# Editing an antibody Fv against a bacterial thiamin biosynthesis sulfur carrier protein

Target sequence: MNITVNGEAKSIATMNVHDFLHSIDIDPRRVAVELNMDILPKAEYQATVLKDGDALEIVHFVGGG

Starting Fv: VH: EVQLVQSGAEVKKPGASVKVSCKASGYTYRYHADHWVRQAPGQGLEWIGYINTYFNILTYRRKFQGRVTMTADTSTSTVYMELSSLRSEDTAVYYCARQELSTTKVTSMSYWGQGTLVTVSS VL: DVQVTQSPSSLSASVGDRVTITCRSSQSIYDKNLNDFLSWYLHKPGKAPQLLIYEASNRASGVPDRFSGSGSGTDFTLTISSLQPEDFATYYCQQMYEEPLTFGQGTKVEIK

The site on the sulfur carrier protein comprised a strand surface (A32 to E34, E57 to H60), nearby N6, D25, R30 and I39, and the tail from F61 to G65. Binder residues are marked HC (heavy chain) or LC (light chain), and unmarked residues belong to the target. Numbering is sequential along each chain. All structures and binding effects described here were computed, not measured.

Each round edited the parent, the best design up to that point, and edits were carried forward only where stated.

## Round 1

With HC Y31N and LC Y97N in place, the binder was predicted to underperform the parent. HC Y31 had hydrogen-bonded to E34 and touched V59, while LC Y97 lay against R30. The variant could not be placed reliably, but asparagine probably covered less surface than either ring.

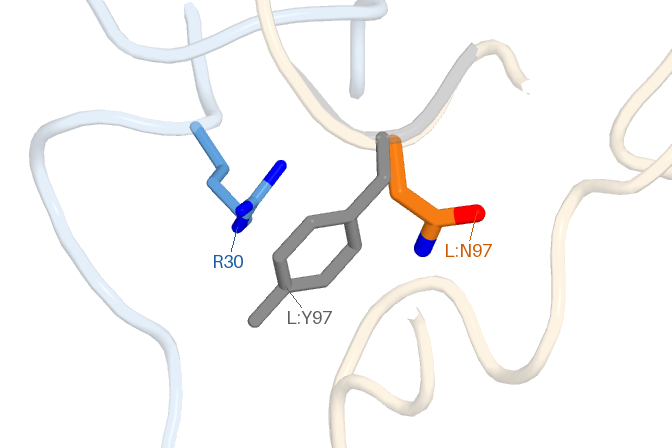
LC Y97N is overlaid on the parent's pose, with the old side chain gray, the new one orange and target R30 blue. Only one of the repeated predictions is pictured each time, with dashes for its possible hydrogen bonds; the text follows the consensus of the predictions, so the two can differ.

## Round 2

According to the prediction, HC Q99G/T103M with LC M96T made the binder worse at holding the target. HC T103 had rested against N6, I58 and V59, LC M96 met V62, and HC Q99 grazed it. No dependable pose emerged, although the two shortened side chains may have left V62 exposed.

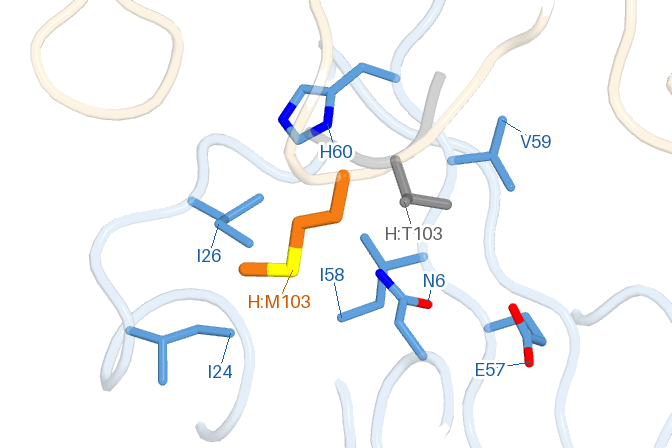
HC T103M is shown near target N6 and E57 to H60.

## Round 3

When the binder took on HC R30M/F55R and LC K32H, its predicted engagement was impaired. HC F55 had covered A32, I39 and V59, and LC K32 had formed a salt bridge with D25. The new pose was uncertain, but arginine plausibly suited that nonpolar patch poorly, and mostly neutral histidine would pair weakly with aspartate.

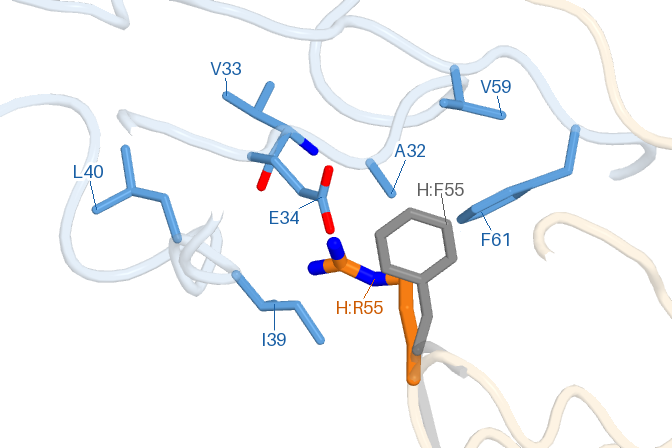
HC F55R is overlaid on the parent's pose near target A32, I39 and V59.

## Round 4

With HC A33Q/N52A/V106P, the binder outperformed the parent in the prediction and replaced it. None of the three original residues had made steady contact. Now HC Q33 hydrogen-bonded to the V62 backbone and joined HC A52 and HC Y50 against F61, while HC P106 grazed H60. Enclosing the F61 ring while pairing with the tail backbone probably helped, although no edit was tested alone.

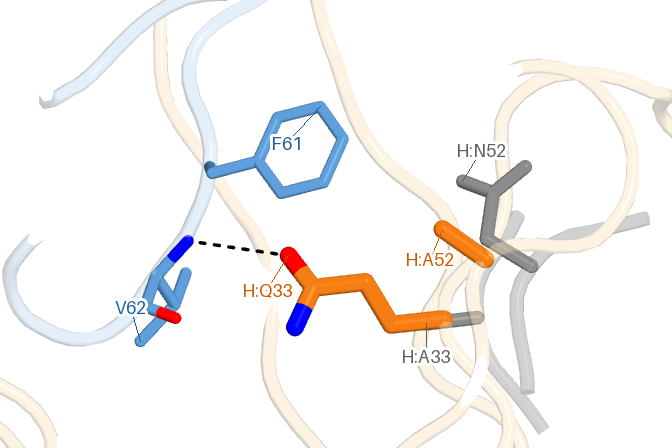
HC A33Q/N52A is shown with target F61 and V62.

## Round 5

HC Y31N/L101D weakened the binder's predicted hold. HC Y31 had contacted E34 and V59, and HC L101 had lain against V59 and F61. The variant's placement was unresolved, but burying aspartate against those nonpolar residues would likely be costly.

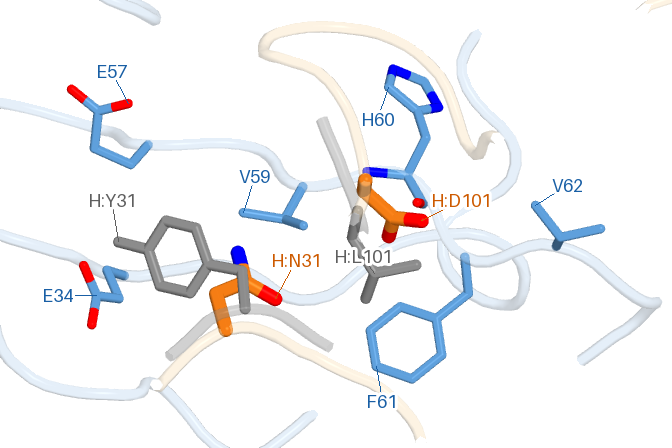
HC Y31N/L101D is overlaid on the parent's pose near target E34, V59 and F61.

## Round 6

When the binder took on HC A52V and LC E98H, its predicted engagement was greatly enhanced, and it became the parent. HC V52 kept the F61 contact, perhaps filling the space better than alanine. LC E98 had grazed G63, whereas the histidine grazed R30 and G65. Neighbouring LC E99 gained hydrogen bonds to the G64 and G65 backbone, although HC S102 lost its bond to H60. Either edit could have driven the gain.

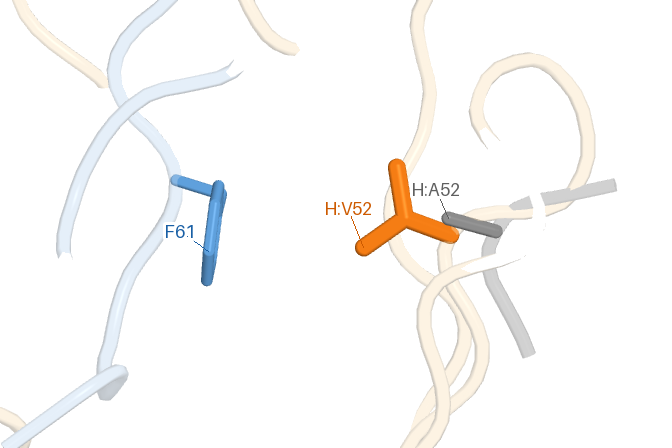
HC A52V is shown beside target F61.

## Round 7

Carrying HC F55M and LC N33H, the binder was predicted to fall far below the parent. Methionine kept A32 and I39 and reached K42 but left E34 and V59, and HC Y50 and HC V52 lost F61. LC H33 retained the D25 backbone bond and added I26 and H60, so the lost ring seemed the likelier cause.

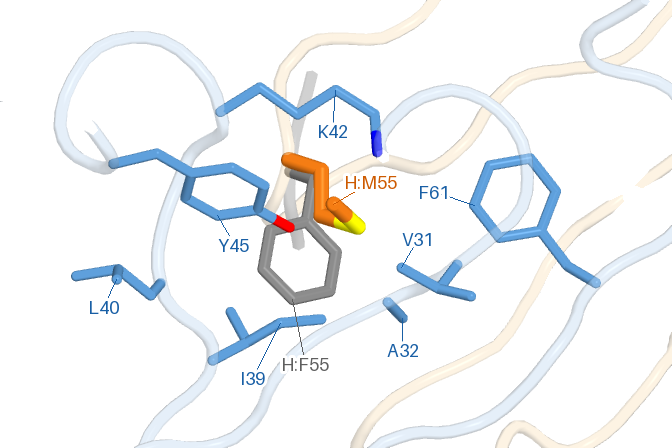
HC F55M is shown near target A32, I39 and K42, with the parent overlaid on the new pose.

## Round 8

According to the prediction, HC R30G/Y54V with LC Y97Q made the binder far worse at holding the target. E34 lost both its salt bridge to HC R30 and its hydrogen bond from HC Y54. LC Q97 exchanged ring packing against target R30 for another hydrogen bond, which apparently did not compensate.

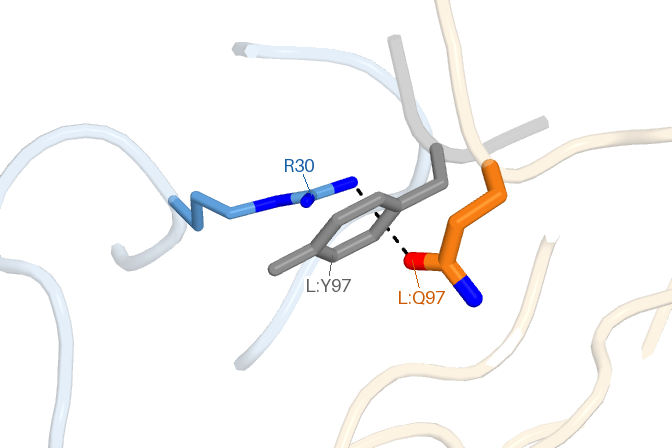
LC Y97Q is shown beside target R30.

## Round 9

Once HC Y54E and LC Y97W were introduced, modelled engagement was impaired. LC W97 preserved the tyrosine's contacts with R30. HC E54, however, replaced a hydrogen bond to E34 with a nearby negative charge, making repulsion the likelier explanation.

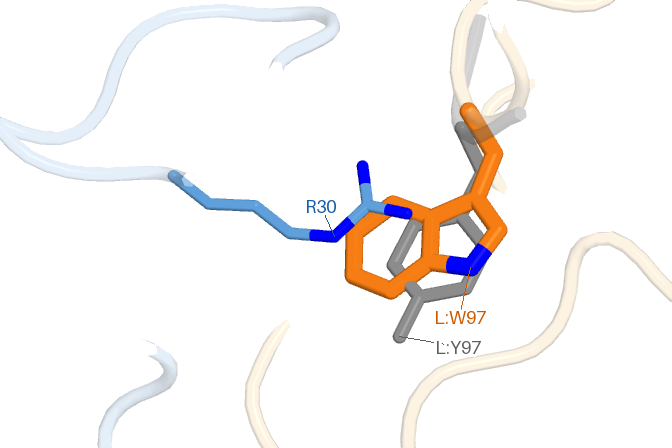
LC Y97W is shown beside target R30.

## Round 10

With HC Q33S/Y50F in place, the binder was predicted to underperform the parent by a wide margin. HC F50 kept F61 and added V62, but HC S33 lost both the F61 contact and the V62 backbone bond. Serine was probably too short to reach the tail.

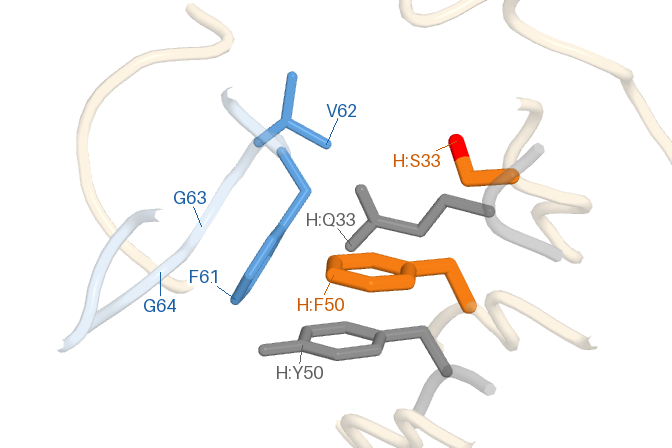
HC Q33S/Y50F is shown with target F61 to G64.

## Round 11

HC Y31N/F55M with LC Y97E made the computed hold much weaker. HC N31 still touched V59 but lost E34, and HC M55 kept only A32 and I39. LC E97 traded packing and a backbone bond for a salt bridge with R30, seemingly too little to offset the removal of three aromatic rings.

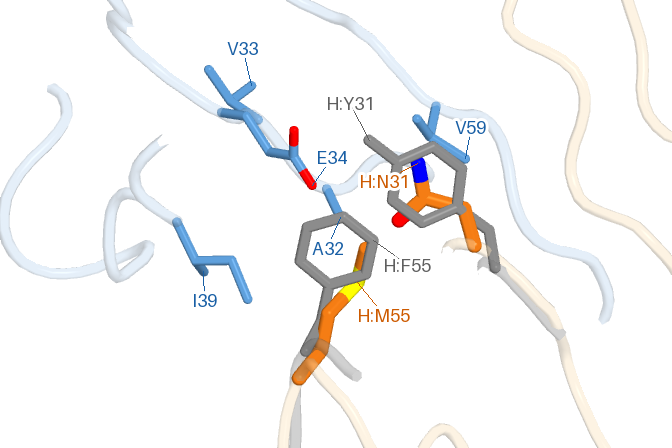
HC Y31N/F55M is shown with target A32, E34, I39 and V59.

## Round 12

When the binder took on HC Q33E/T103F, its predicted engagement was severely impaired. HC E33 retained glutamine's contacts, and HC F103 kept the backbone bond to N6 but no longer packed there. The modest local changes did not explain so large a drop, though burying a charge beside F61 may have contributed.

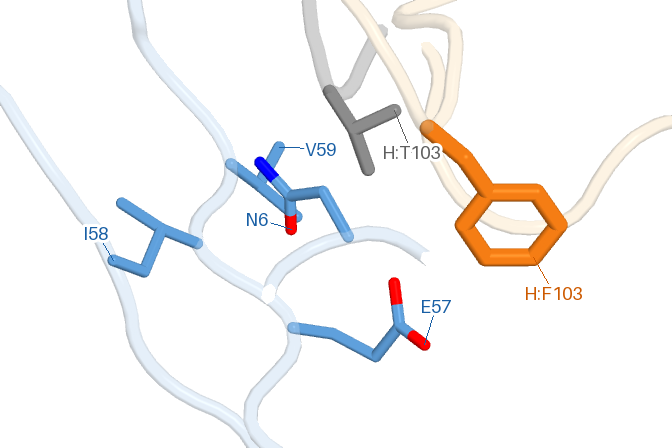
HC T103F is shown with target N6 and E57 to V59.

## Round 13

With HC Q99A and LC M96N, the binder trailed the parent in the prediction. Both original residues had packed against V62. Alanine only brushed it, while asparagine kept the contact and gained a backbone bond to G63. A looser, more polar setting may have suited V62 less well.

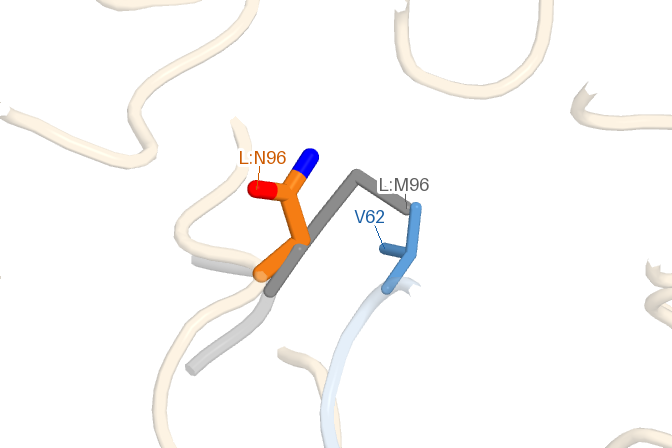
LC M96N is shown beside target V62.

## Round 14

According to the prediction, HC T103F/T104S with LC M96H loosened the binder's hold. HC F103 added V59 and moved its backbone bond from N6 to H60, HC S104 lost a marginal H60 contact, and LC H96 stayed against V62. LC F37 lost V62, but these mixed changes gave no clear cause.

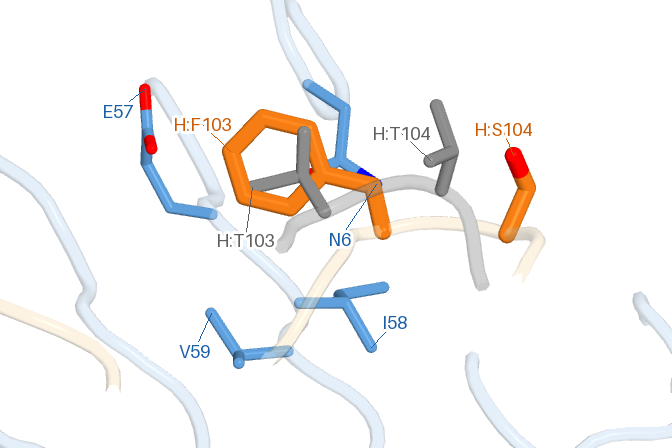
HC T103F/T104S is shown with target N6 and E57 to V59.

## Round 15

Once HC F55I/P106G was introduced, modelled engagement fell sharply. Isoleucine reached A32 and I39 but, like methionine, missed E34 and V59, and HC Y54 again lost its E34 bond. Glycine gave up proline's contacts with H60 and V62 and may also have made the loop more flexible.

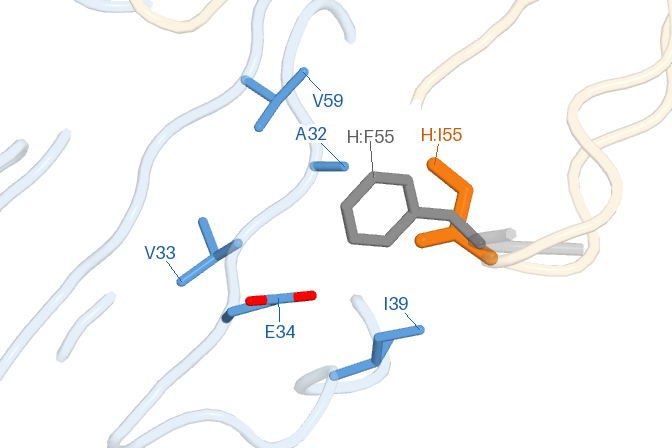
HC F55I is shown with target A32, E34, I39 and V59.

## Round 16

With LC N33D/L101P in place, the binder was predicted to perform far below the parent. LC D33 lost asparagine's bond to the D25 backbone, plausibly because the two acids repelled each other. LC P101 met V62 more fully than leucine had, but HC Q33 and HC V52 no longer packed against F61.

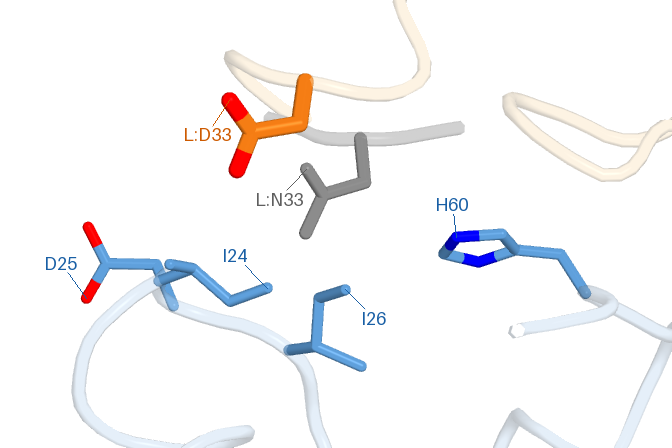
LC N33D is shown with target I24 to I26 and H60.

## Round 17

HC R30K/V52A with LC Y30T made the binder's predicted hold far worse. Lysine preserved the E34 salt bridge, alanine still touched F61, and LC position 30 made no steady contact in either form. Elsewhere, HC F55 lost E34 and V59, and LC K32 lost its D25 salt bridge. The result was consistent with a benefit from HC V52 but did not isolate it.

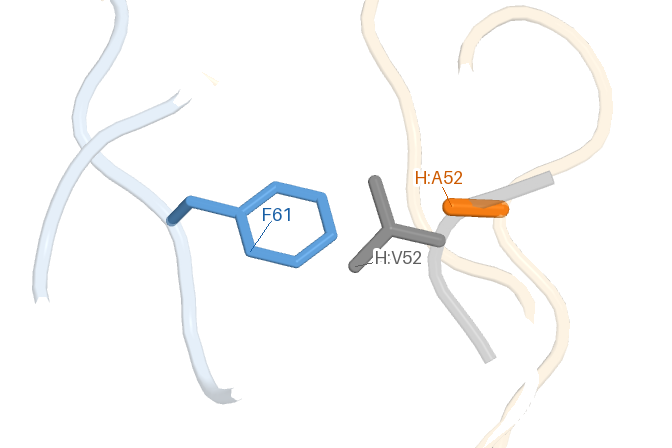
HC V52A is shown beside target F61.

## Round 18

When the binder took on HC Q33E/N56S and LC K32S, its computed engagement was strongly impaired. HC E33 kept the V62 backbone bond but shifted its packing from F61 to V62. LC S32 replaced the D25 salt bridge with a hydrogen bond, and HC position 56 remained without steady contact. An acid beside the tail and the lost charge pair were both plausible causes.

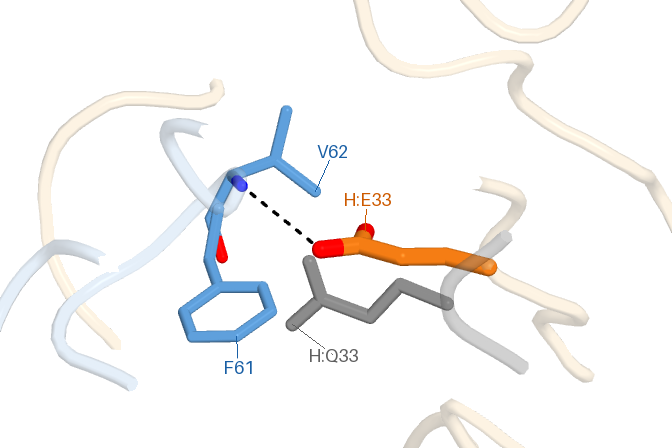
HC Q33E is shown with target F61 and V62.

## Final design

The best design came from round 6 and carried HC A33Q/N52V/V106P and LC E98H. It was predicted to bind far better than the starting Fv, with moderate confidence in the modelled interface.

Final Fv: VH: EVQLVQSGAEVKKPGASVKVSCKASGYTYRYHQDHWVRQAPGQGLEWIGYIVTYFNILTYRRKFQGRVTMTADTSTSTVYMELSSLRSEDTAVYYCARQELSTTKPTSMSYWGQGTLVTVSS VL: DVQVTQSPSSLSASVGDRVTITCRSSQSIYDKNLNDFLSWYLHKPGKAPQLLIYEASNRASGVPDRFSGSGSGTDFTLTISSLQPEDFATYYCQQMYHEPLTFGQGTKVEIK

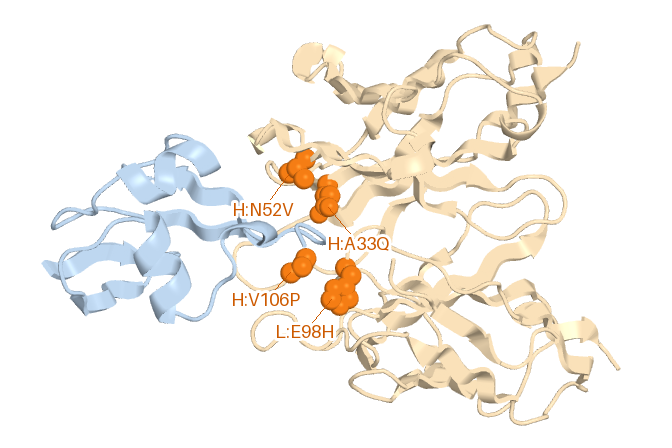
The final complex is shown with the target pale blue, the binder pale orange and side chains that differ from the start as orange spheres.

## What the target wants from a binder

Every round combined edits, so preferences at single positions remain inferences. At the tail, the predictions favored enclosing F61 with HC Y50, HC V52, HC I57 and HC L101, and V62 with HC Q99, HC P106, LC F37 and LC M96. They also favored hydrogen bonds to the tail backbone, from a long, neutral glutamine at HC 33 and from LC E99 next to LC H98.

On the strand surface, they favored phenylalanine at HC 55 over A32, I39 and V59, with tyrosines at HC 31 and HC 54 and a positive charge at HC 30 around E34. At the edges, they favored HC T103 at N6, LC K32 and neutral LC N33 at D25, and an aromatic ring at LC 97 against target R30.

The predictions disfavored designs that put new acids beside E34 or D25, placed charges against the nonpolar patches, or shrank the side chains covering the strands and tail, even when new polar contacts formed.